Client: The target is an IrrE N-terminal-like domain-containing protein, or possibly one domain of it: MDATTMPLANINKIKHDFPDLNFEKGETFSWDPNSRTIYYEKLSSKQDLAQLLHEIAHAKLDHKNYQRDIQLIDIERSAWEYAINDLAPKYSLKLKMDDSAIQEFLDSYRDWLHKRSLCPQCDAVGLQKDNATYRCLSCSTEWRVNQAKSCQLKRYQIK

The starting design is a 65-residue minibinder: DKLKRILKEAYRDVKLLVKSGNFNDESTEEYIKQLAWHAKKKYGLSREEENKLIVLLKELFPELR

The predicted pose of the binder on its target:
């Protein structure tokens, strides 16, 4: 067991720094806009701290439920921008938008959107009609998608 | 030649998005990036080719940003 873990910050210091935010221990780092709660797990690495600051950024920017999938990419990018510019310096953490980890994070959302918006009939790009339904701009095929980015993508063509 | 064909397809897709009237200016850059990502996956583009496609699309549709 390595006695020298991450010395950058512990959760109690972070809670002290943001007394108006609600923190709960959970299974992952996440932001729940409905309960306005930041979930955290053990801070074991620089990457863990970066992710926690990203979730705090959602809270500071007051990010809410989005209506269209493309908005989620903007929401996530904005949270990284805030974490990089406004939060990370307070903890001597140097983050840049060009960091491979951050770009891979954002690419995962682009890939998620690509798979959801690809027309099952003609391979053209679809336009989202509502929270879970897409329509192809080229051939008018419609399909449903499941909600969660973290789950296996399922698409259900409808008439 | 390959990139020229791909640019023509992406241009058509941007025109369809604009004609639809369903996107706002706030999301336009993300849609251009998403179309370039789509082309990357479809045609196996490198990161450099994807970035070139984004630049060219932004130049062709400055009103979309």
């Amino acid at each position: 067991m390595d006695a020298t873990t991450m010395p950058l910050a512990n959760i109690n210091k972070i809670k002290h720094d943001f007394p108006d935010l609600n923190f709960e221990k959970g299974e992952t780092f996440s932001w729940d806009p409905n309960s306005r709660t930041i979930y955290y797990e053990k801070l074991s690495s620089k990457q863990d701290l970066a992710q926690l600051l990203h979730e705090i950024a959602h809270a500071k920017l007051d990010h809410k439920n989005y209506q269209r999938d493309i908005q989620l990419i903007d929401i996530e990018r904005s949270a990284w921008e805030y974490a990089i510019n406004d939060l990370a310096p307070k903890y001597s953490l140097k983050l840049k938008m060009d960091d491979s980890a951050i770009q891979e994070f954002l690419d995962s959302y682009r890939d998620w959107l690509h798979k959801r918006s690809l027309c099952p009939q003609c391979d053209a790009v679809g336009l989202q009609k509502d929270n879970a339904t897409y329509r192809c701009l080229s051939c008018s095929t419609e399909w449903r998608v499941n909600q969660a980015k973290s789950c296996q993508l399922k698409r259900y063509q409808i008439k | 030649d390959k990139l020229k064909r791909i640019l023509k397809e992406a241009y058509r897709d941007v025109k369809l998005l604009v004609k639809s009237g369903n996107f706002n200016d706030e999301s336009t850059e993300e849609y251009i990036k998403q179309l370039a990502w789509h082309a990357k996956k479809k045609y196996g583009l490198s990161r450099e080719e994807e970035n070139k496609l984004i630049v060219l699309l932004k130049e062709l549709f400055p009103e979309l940003r």

Where do they meet?

Consultant: The binder's second helix lies across target Ile70, the helical stretch from Asp107 to Leu118, and loop residue Val125. Binder Leu17 and Asn22 reach target Leu137 and Leu127. Every structure and binding effect here is computed, not measured. Each trial is compared with the reference, the best design so far, and swaps always name binder residues.

Client: Are Asn24 to Asp, Ser27 to Ala and Gln34 to Phe together harmful or helpful?

Consultant: Very harmful, by prediction, with no reliable pose. Loop residue Asn24 has no steady contact, and Ser27 only grazes target Ile70. Gln34, midway along helix 2, hydrogen-bonds to the target's Arg110 backbone, which a Phe side chain cannot do.

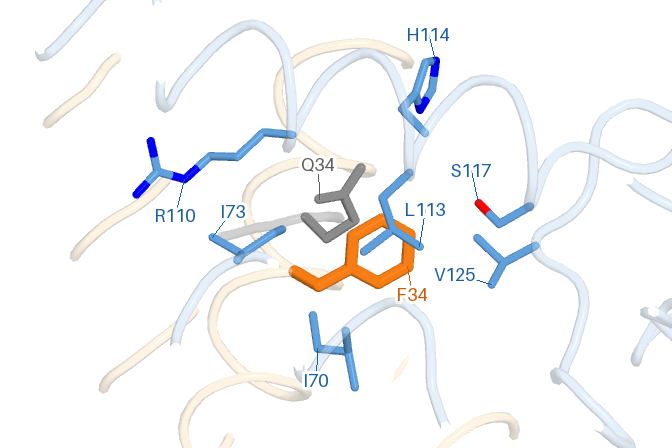
Gln34 to Phe near target Arg110 and Leu113, with the old side chain gray, the new one orange and target residues blue. Only one of the repeated predictions is pictured each time, with dashes for its possible hydrogen bonds; the text goes by what most predictions agree on, which may be fewer bonds.

Client: Do Glu30 to Asn and Trp37 to Glu give better affinity?

Consultant: No, far poorer predicted affinity, and no dependable pose. In helix 2, Glu30 gives up a salt bridge to target Arg77. Trp37's broad ring covers target Asp107, Arg110, Asp111 and His114, so Glu there plausibly sacrifices surface while facing two acids.

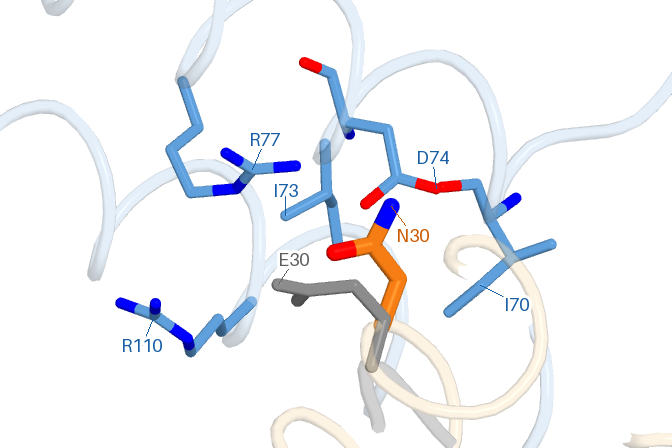
Glu30 to Asn near target Asp74 and Arg77, with the variant overlaid on the earlier pose.

Client: Do Gln34 to Trp and Arg47 to Asn reduce affinity?

Consultant: Yes, predicted affinity falls sharply, and the binder cannot be placed reliably. Arg47, in helix 3, only brushes target Asp107. Trp may be too bulky for Gln34's place beside target Leu113.

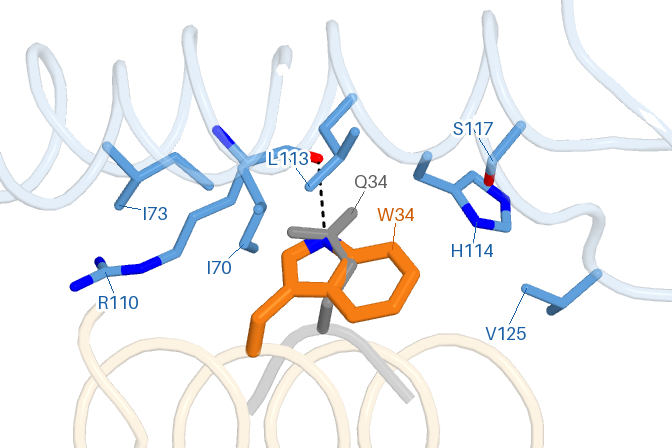
Gln34 to Trp near target Arg110 and Leu113.

Client: Does a variant with His38 to Glu and Asn51 to Ala outperform the reference?

Consultant: No, it is predicted to underperform. In helix 2, Glu38 keeps the hydrogen bond to target His114 but loses His38's contacts with Leu118 and Val125, perhaps weakening nonpolar packing. Position 51, in helix 3, has no steady contact either way.

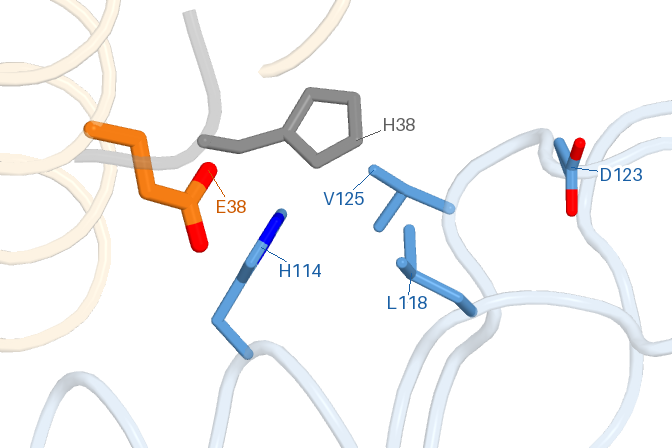
His38 to Glu near target His114, Leu118 and Val125.

Client: True or false: Glu30 to Ser and Lys41 to Gly boost affinity.

Consultant: False; predicted affinity drops steeply, with no trustworthy pose. Both swaps remove salt bridges from helix 2, Glu30's to target Arg77 and Lys41's to target Asp111. Glycine may also loosen the helix.

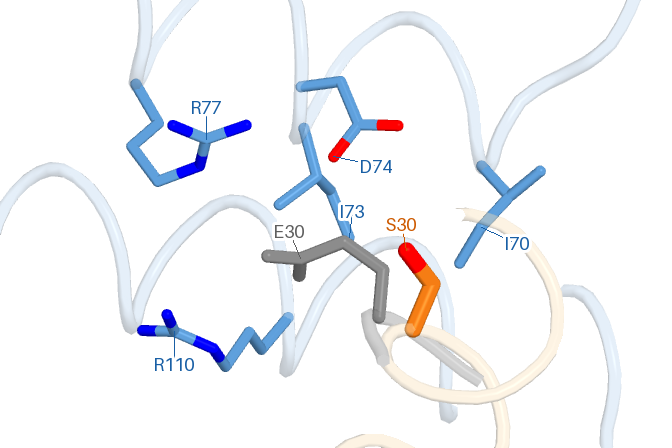
Glu30 to Ser near target Asp74 and Arg77, with the variant overlaid on the earlier pose.

Client: Do Asn22 to Glu, Phe23 to Lys and Glu26 to Met help or harm?

Consultant: Neither; the prediction is roughly neutral, so the reference stays. Loop residue 22 trades target Leu127 for a salt bridge to Arg135, Lys23 makes no steady contact, and Met26, in helix 2, reaches target Ile70 and Leu127. The pose shifts, breaking Glu30's bridge to target Arg77, so gains and losses may cancel.

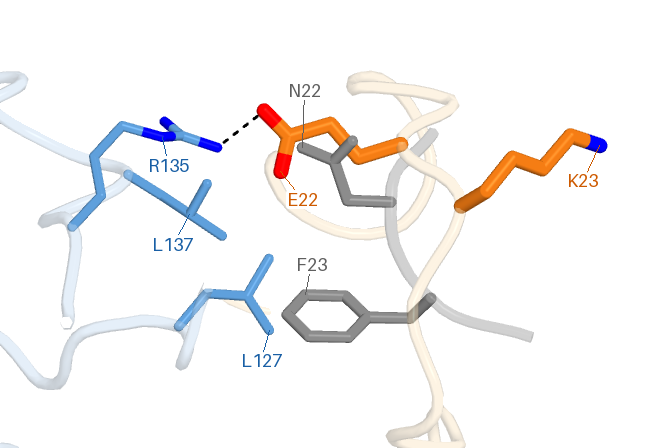
Asn22 to Glu and Phe23 to Lys near target Leu127 and Arg135, with the old binder overlaid on the new pose.

Client: Does pairing Asn22 to Glu with Glu30 to Tyr improve affinity?

Consultant: Yes, predicted affinity is better, and this becomes the reference. Glu22 again pairs with target Arg135. Tyr30 rests against target Asp69 and Ile70, giving up the Arg77 bridge but ending a likely repulsion from Asp74. The pose shifts, and binder Tyr31 leaves target Ile70 to hydrogen-bond with the Val125 backbone.

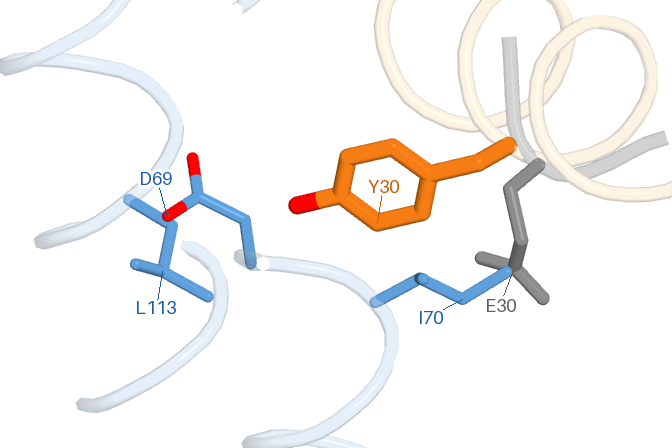
Glu30 to Tyr near target Asp69 and Ile70, with the old binder overlaid on the new pose.

Client: Do Glu22 to Gln and Glu26 to Gln lower affinity?

Consultant: Yes, affinity is predicted to decrease. Gln22 touches target Leu127 and hydrogen-bonds to Arg135, but cannot form a salt bridge. Position 26 only grazes target Ile70 either way, so the lost charge at 22 is the likelier cause.

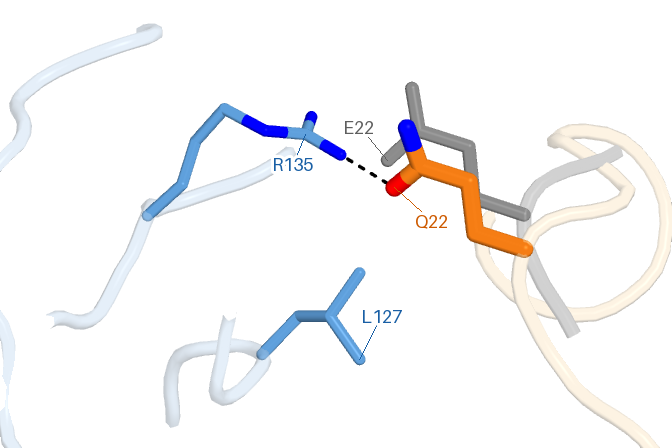
Glu22 to Gln near target Leu127 and Arg135.

Client: Does Leu16 to Val with Glu26 to Leu beat the reference?

Consultant: No, it binds less well in the prediction. In helix 1, the shorter Val16 loses Leu16's contacts with target Leu137 and Ser138. Leu26 meets target Arg68 and Gln71, and the pose shifts, pulling binder Tyr31 off target Val125.

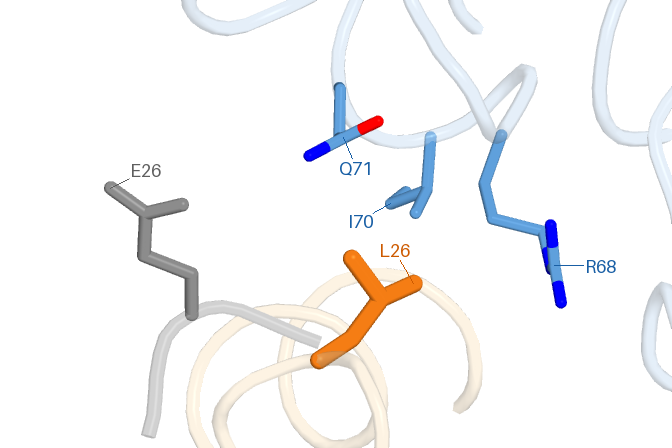
Glu26 to Leu near target Arg68 and Gln71, with the old binder overlaid on the new pose.

Client: True or false: Leu16 to Phe, Tyr30 to His and Leu35 to His raise affinity.

Consultant: False; computed affinity goes down a long way. Phe16 keeps target Leu137 but not Ser138, and His30 keeps Tyr's partners. His35, in helix 2, still meets target Val125, where a polar ring may suit less than Leu. Binder Tyr31 loses its hydrogen bond, but such small changes hardly explain the drop.

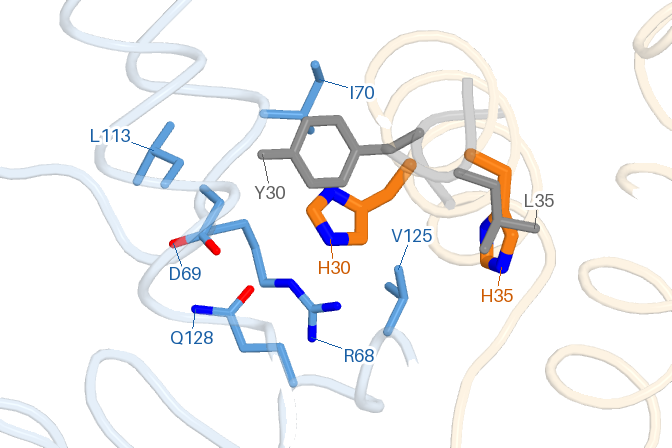
Tyr30 to His and Leu35 to His near target Asp69, Ile70 and Val125.

Client: Are Leu16 to Asn and Asn24 to Asp harmful or helpful?

Consultant: Helpful, by prediction, and both carry forward in the new reference. Asn16 only skims target Leu137 and Ser138, and position 24 still has no steady partner. The contacts do not explain the gain.

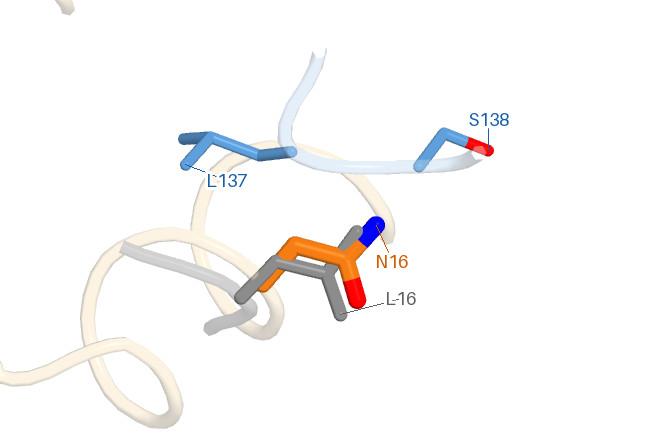
Leu16 to Asn near target Leu137 and Ser138.

Client: Do Tyr30 to Asn, Gln34 to Phe and Leu56 to Met give better affinity?

Consultant: No, much poorer predicted affinity. Asn30 keeps target Ile70 but loses Asp69. Phe34 touches target Leu113, His114, Ser117 and Val125, yet forfeits Gln34's hydrogen bond, which in this reference goes to Ser117. Binder Tyr31 leaves target Val125. Position 56, in helix 3, stays off the interface.

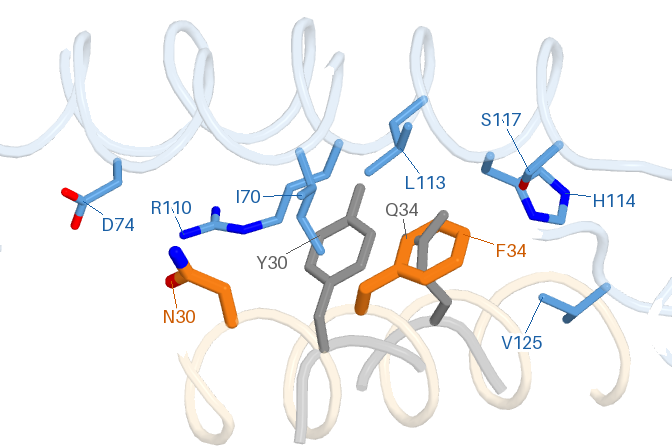
Gln34 to Phe and Tyr30 to Asn near target Ile70, Leu113 and Ser117.

Client: Do Ala10 to Leu, Lys33 to Tyr and His38 to Asp reduce affinity?

Consultant: No, predicted affinity increases, and all three enter the reference. In helix 2, Lys33 has no steady contact, whereas Tyr33 lies against target Ile70 and makes a backbone hydrogen bond with Arg110. Asp38 keeps the His114 hydrogen bond and, unlike the earlier Glu, the Val125 contact. Position 10, in helix 1, stays clear of the target. No swap can take sole credit.

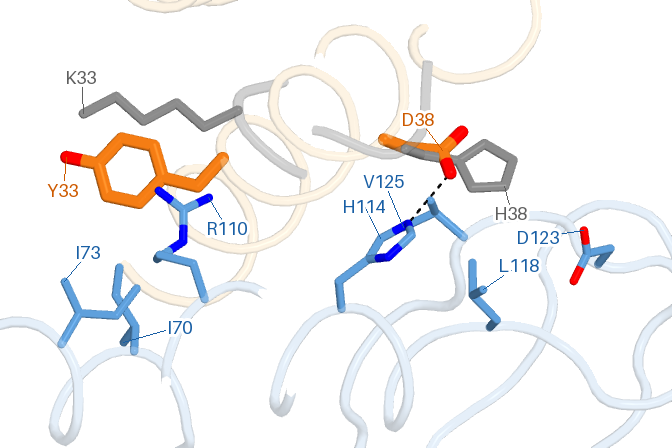
His38 to Asp and Lys33 to Tyr near target Ile70, Arg110, His114 and Val125.

Client: Does a variant with Gln34 to Phe and Arg47 to Tyr outperform that?

Consultant: No, it is predicted to underperform. Phe34 offers only packing where Gln34 now hydrogen-bonds to target Ser117 and the Leu113 backbone. Arg47 now binds target Gln103 and forms a salt bridge with Asp107; Tyr47 keeps only Asp107, through an uncharged hydrogen bond.

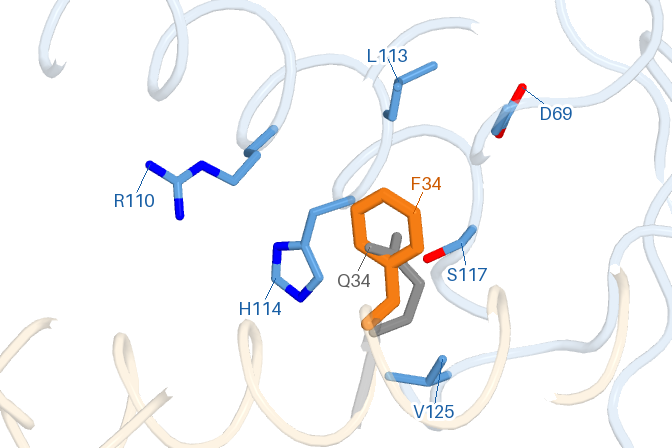
Gln34 to Phe near target Leu113, His114 and Ser117.

Client: True or false: Tyr31 to Arg and Glu50 to Asp boost affinity.

Consultant: False; predicted affinity falls heavily. Tyr31's ring, in helix 2, covers target Val125, Gly126, Leu127 and Leu137. Arg31 hydrogen-bonds to the backbone there but packs only against Leu127. Asp50, in helix 3, preserves the salt bridge to target Arg110, so lost nonpolar cover is the likelier cause.

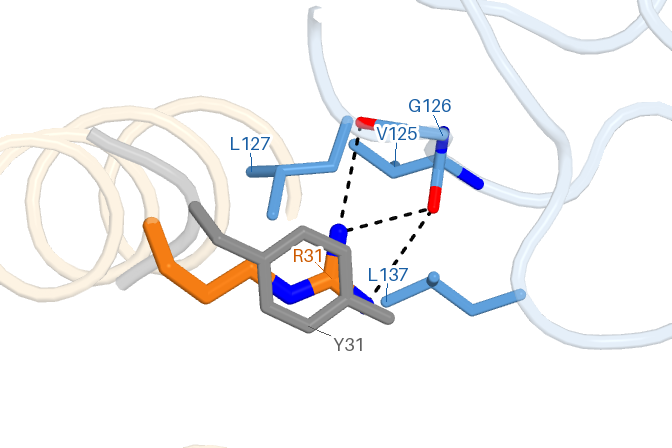
Tyr31 to Arg near target Val125, Gly126, Leu127 and Leu137.

Client: Do Leu17 to Phe, Arg47 to Tyr and Leu56 to Met harm or help?

Consultant: They do considerable harm in the prediction. Phe17, in helix 1, keeps Leu's contacts with target Leu127 and Leu137, though its bulk may disturb the fit. Tyr47 again gives up the Asp107 salt bridge, Met56 has no steady partner, and binder Tyr30 loses target Gln128 and Tyr134.

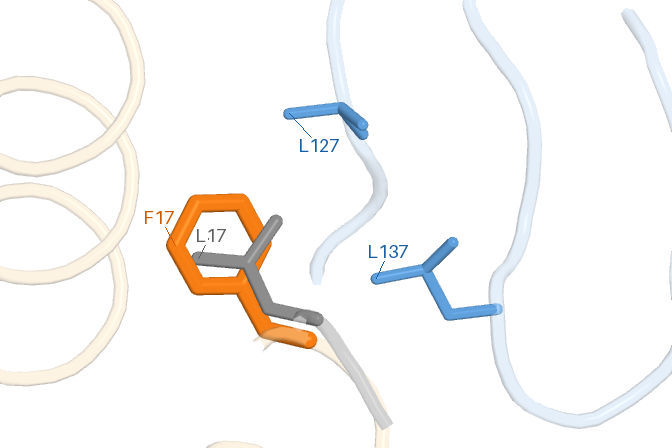
Leu17 to Phe near target Leu127 and Leu137.

Client: Do Ser27 to Ala and Gln34 to Phe improve on the reference's affinity?

Consultant: No, predicted affinity is far poorer. Position 27 only brushes target Arg68 and Leu127 either way. Phe34 again loses both hydrogen bonds, and binder Tyr33 and Glu50 lose their bonds to target Arg110. Every variant replacing Gln34 fares worse, which implicates it, though it never changes alone.

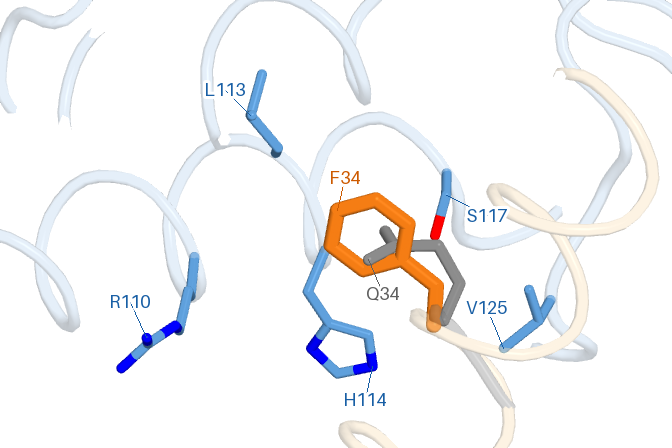
Gln34 to Phe near target Arg110, Leu113 and Ser117.

Client: Do Glu29 to Tyr, Asp38 to Arg and Arg47 to Glu reduce affinity?

Consultant: Yes, predicted affinity decreases greatly. Position 29, in helix 2, touches target Ile70 either way. The long Arg38 leaves target His114 and Val125 for the Asp123 backbone. Glu47 loses all steady contact, plausibly repelled by target Asp107.

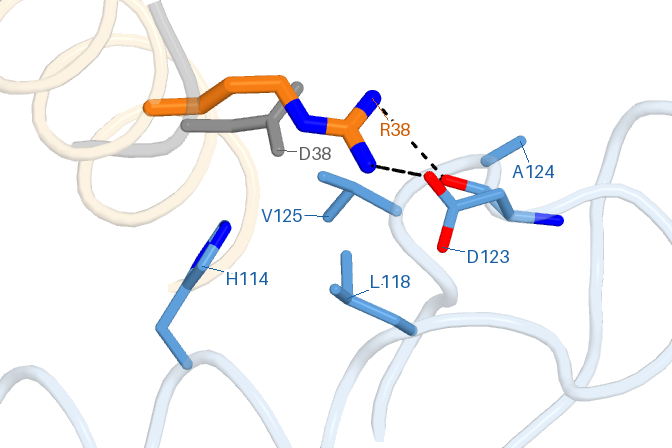
Asp38 to Arg near target His114, Asp123 and Val125.

Client: Does a variant with Ser27 to Glu, Glu29 to Tyr and Tyr30 to Leu outperform the reference?

Consultant: No, it is predicted to fall far short. Glu27 gains a salt bridge to target Arg68, but binder Asp24 and Glu26 lose theirs, and Tyr29 leaves target Ile70. Leu30 keeps only Ile70, whereas Tyr30 also reaches target Asp69 and Gln128 and hydrogen-bonds to Tyr134.

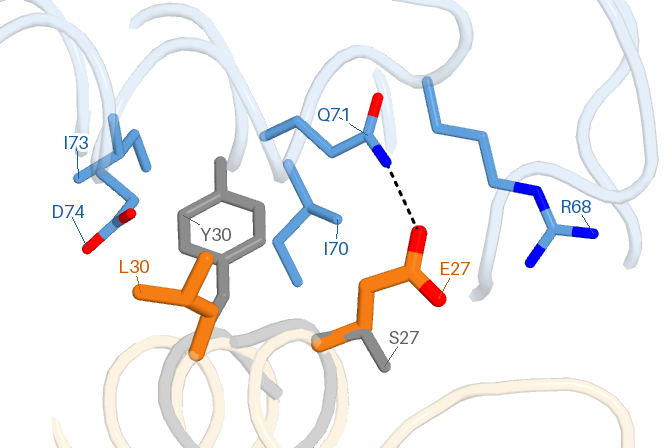
Tyr30 to Leu and Ser27 to Glu near target Arg68, Ile70 and Gln71, with the old binder overlaid on the new pose.

Client: Which design is best overall?

Consultant: The one carrying Leu10, Asn16, Glu22, Asp24, Tyr30, Tyr33 and Asp38. It is predicted to bind far better than the start, with a confidently modelled interface. Its sequence is: DKLKRILKELYRDVKNLVKSGEFDDESTEYYIYQLAWDAKKKYGLSREEENKLIVLLKELFPELR

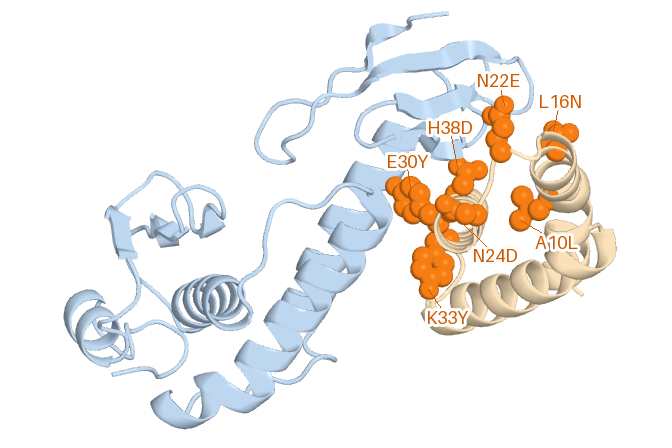
The final complex, with the target pale blue, the binder pale orange and side chains that differ from the start as orange spheres.

Client: What does this target want from a binder?

Consultant: The predictions favor a second helix rich in aromatics, though grouped swaps make each preference an inference. Binder Tyr30 and Tyr33 meet target Ile70, Trp37 covers the stretch from Asp107 to His114, and Tyr31, with Leu17 and Leu35, covers the nonpolar patch of Val125, Leu127 and Leu137. Between them, the predictions favor Gln34 for hydrogen bonds to target Leu113 and Ser117, and a compact polar residue at 38, Asp or His, against His114.

Around that core they favor matched charges: binder Glu22 with target Arg135, Asp24 and Glu26 with Arg68, Lys41 with Asp111, Arg47 with Asp107, and Glu50 with Arg110. They suggest avoiding aromatics at 34, long charged residues at 38, smaller replacements for Tyr30, charges at 31 or 37, and loss of the positive charge at 41 or 47.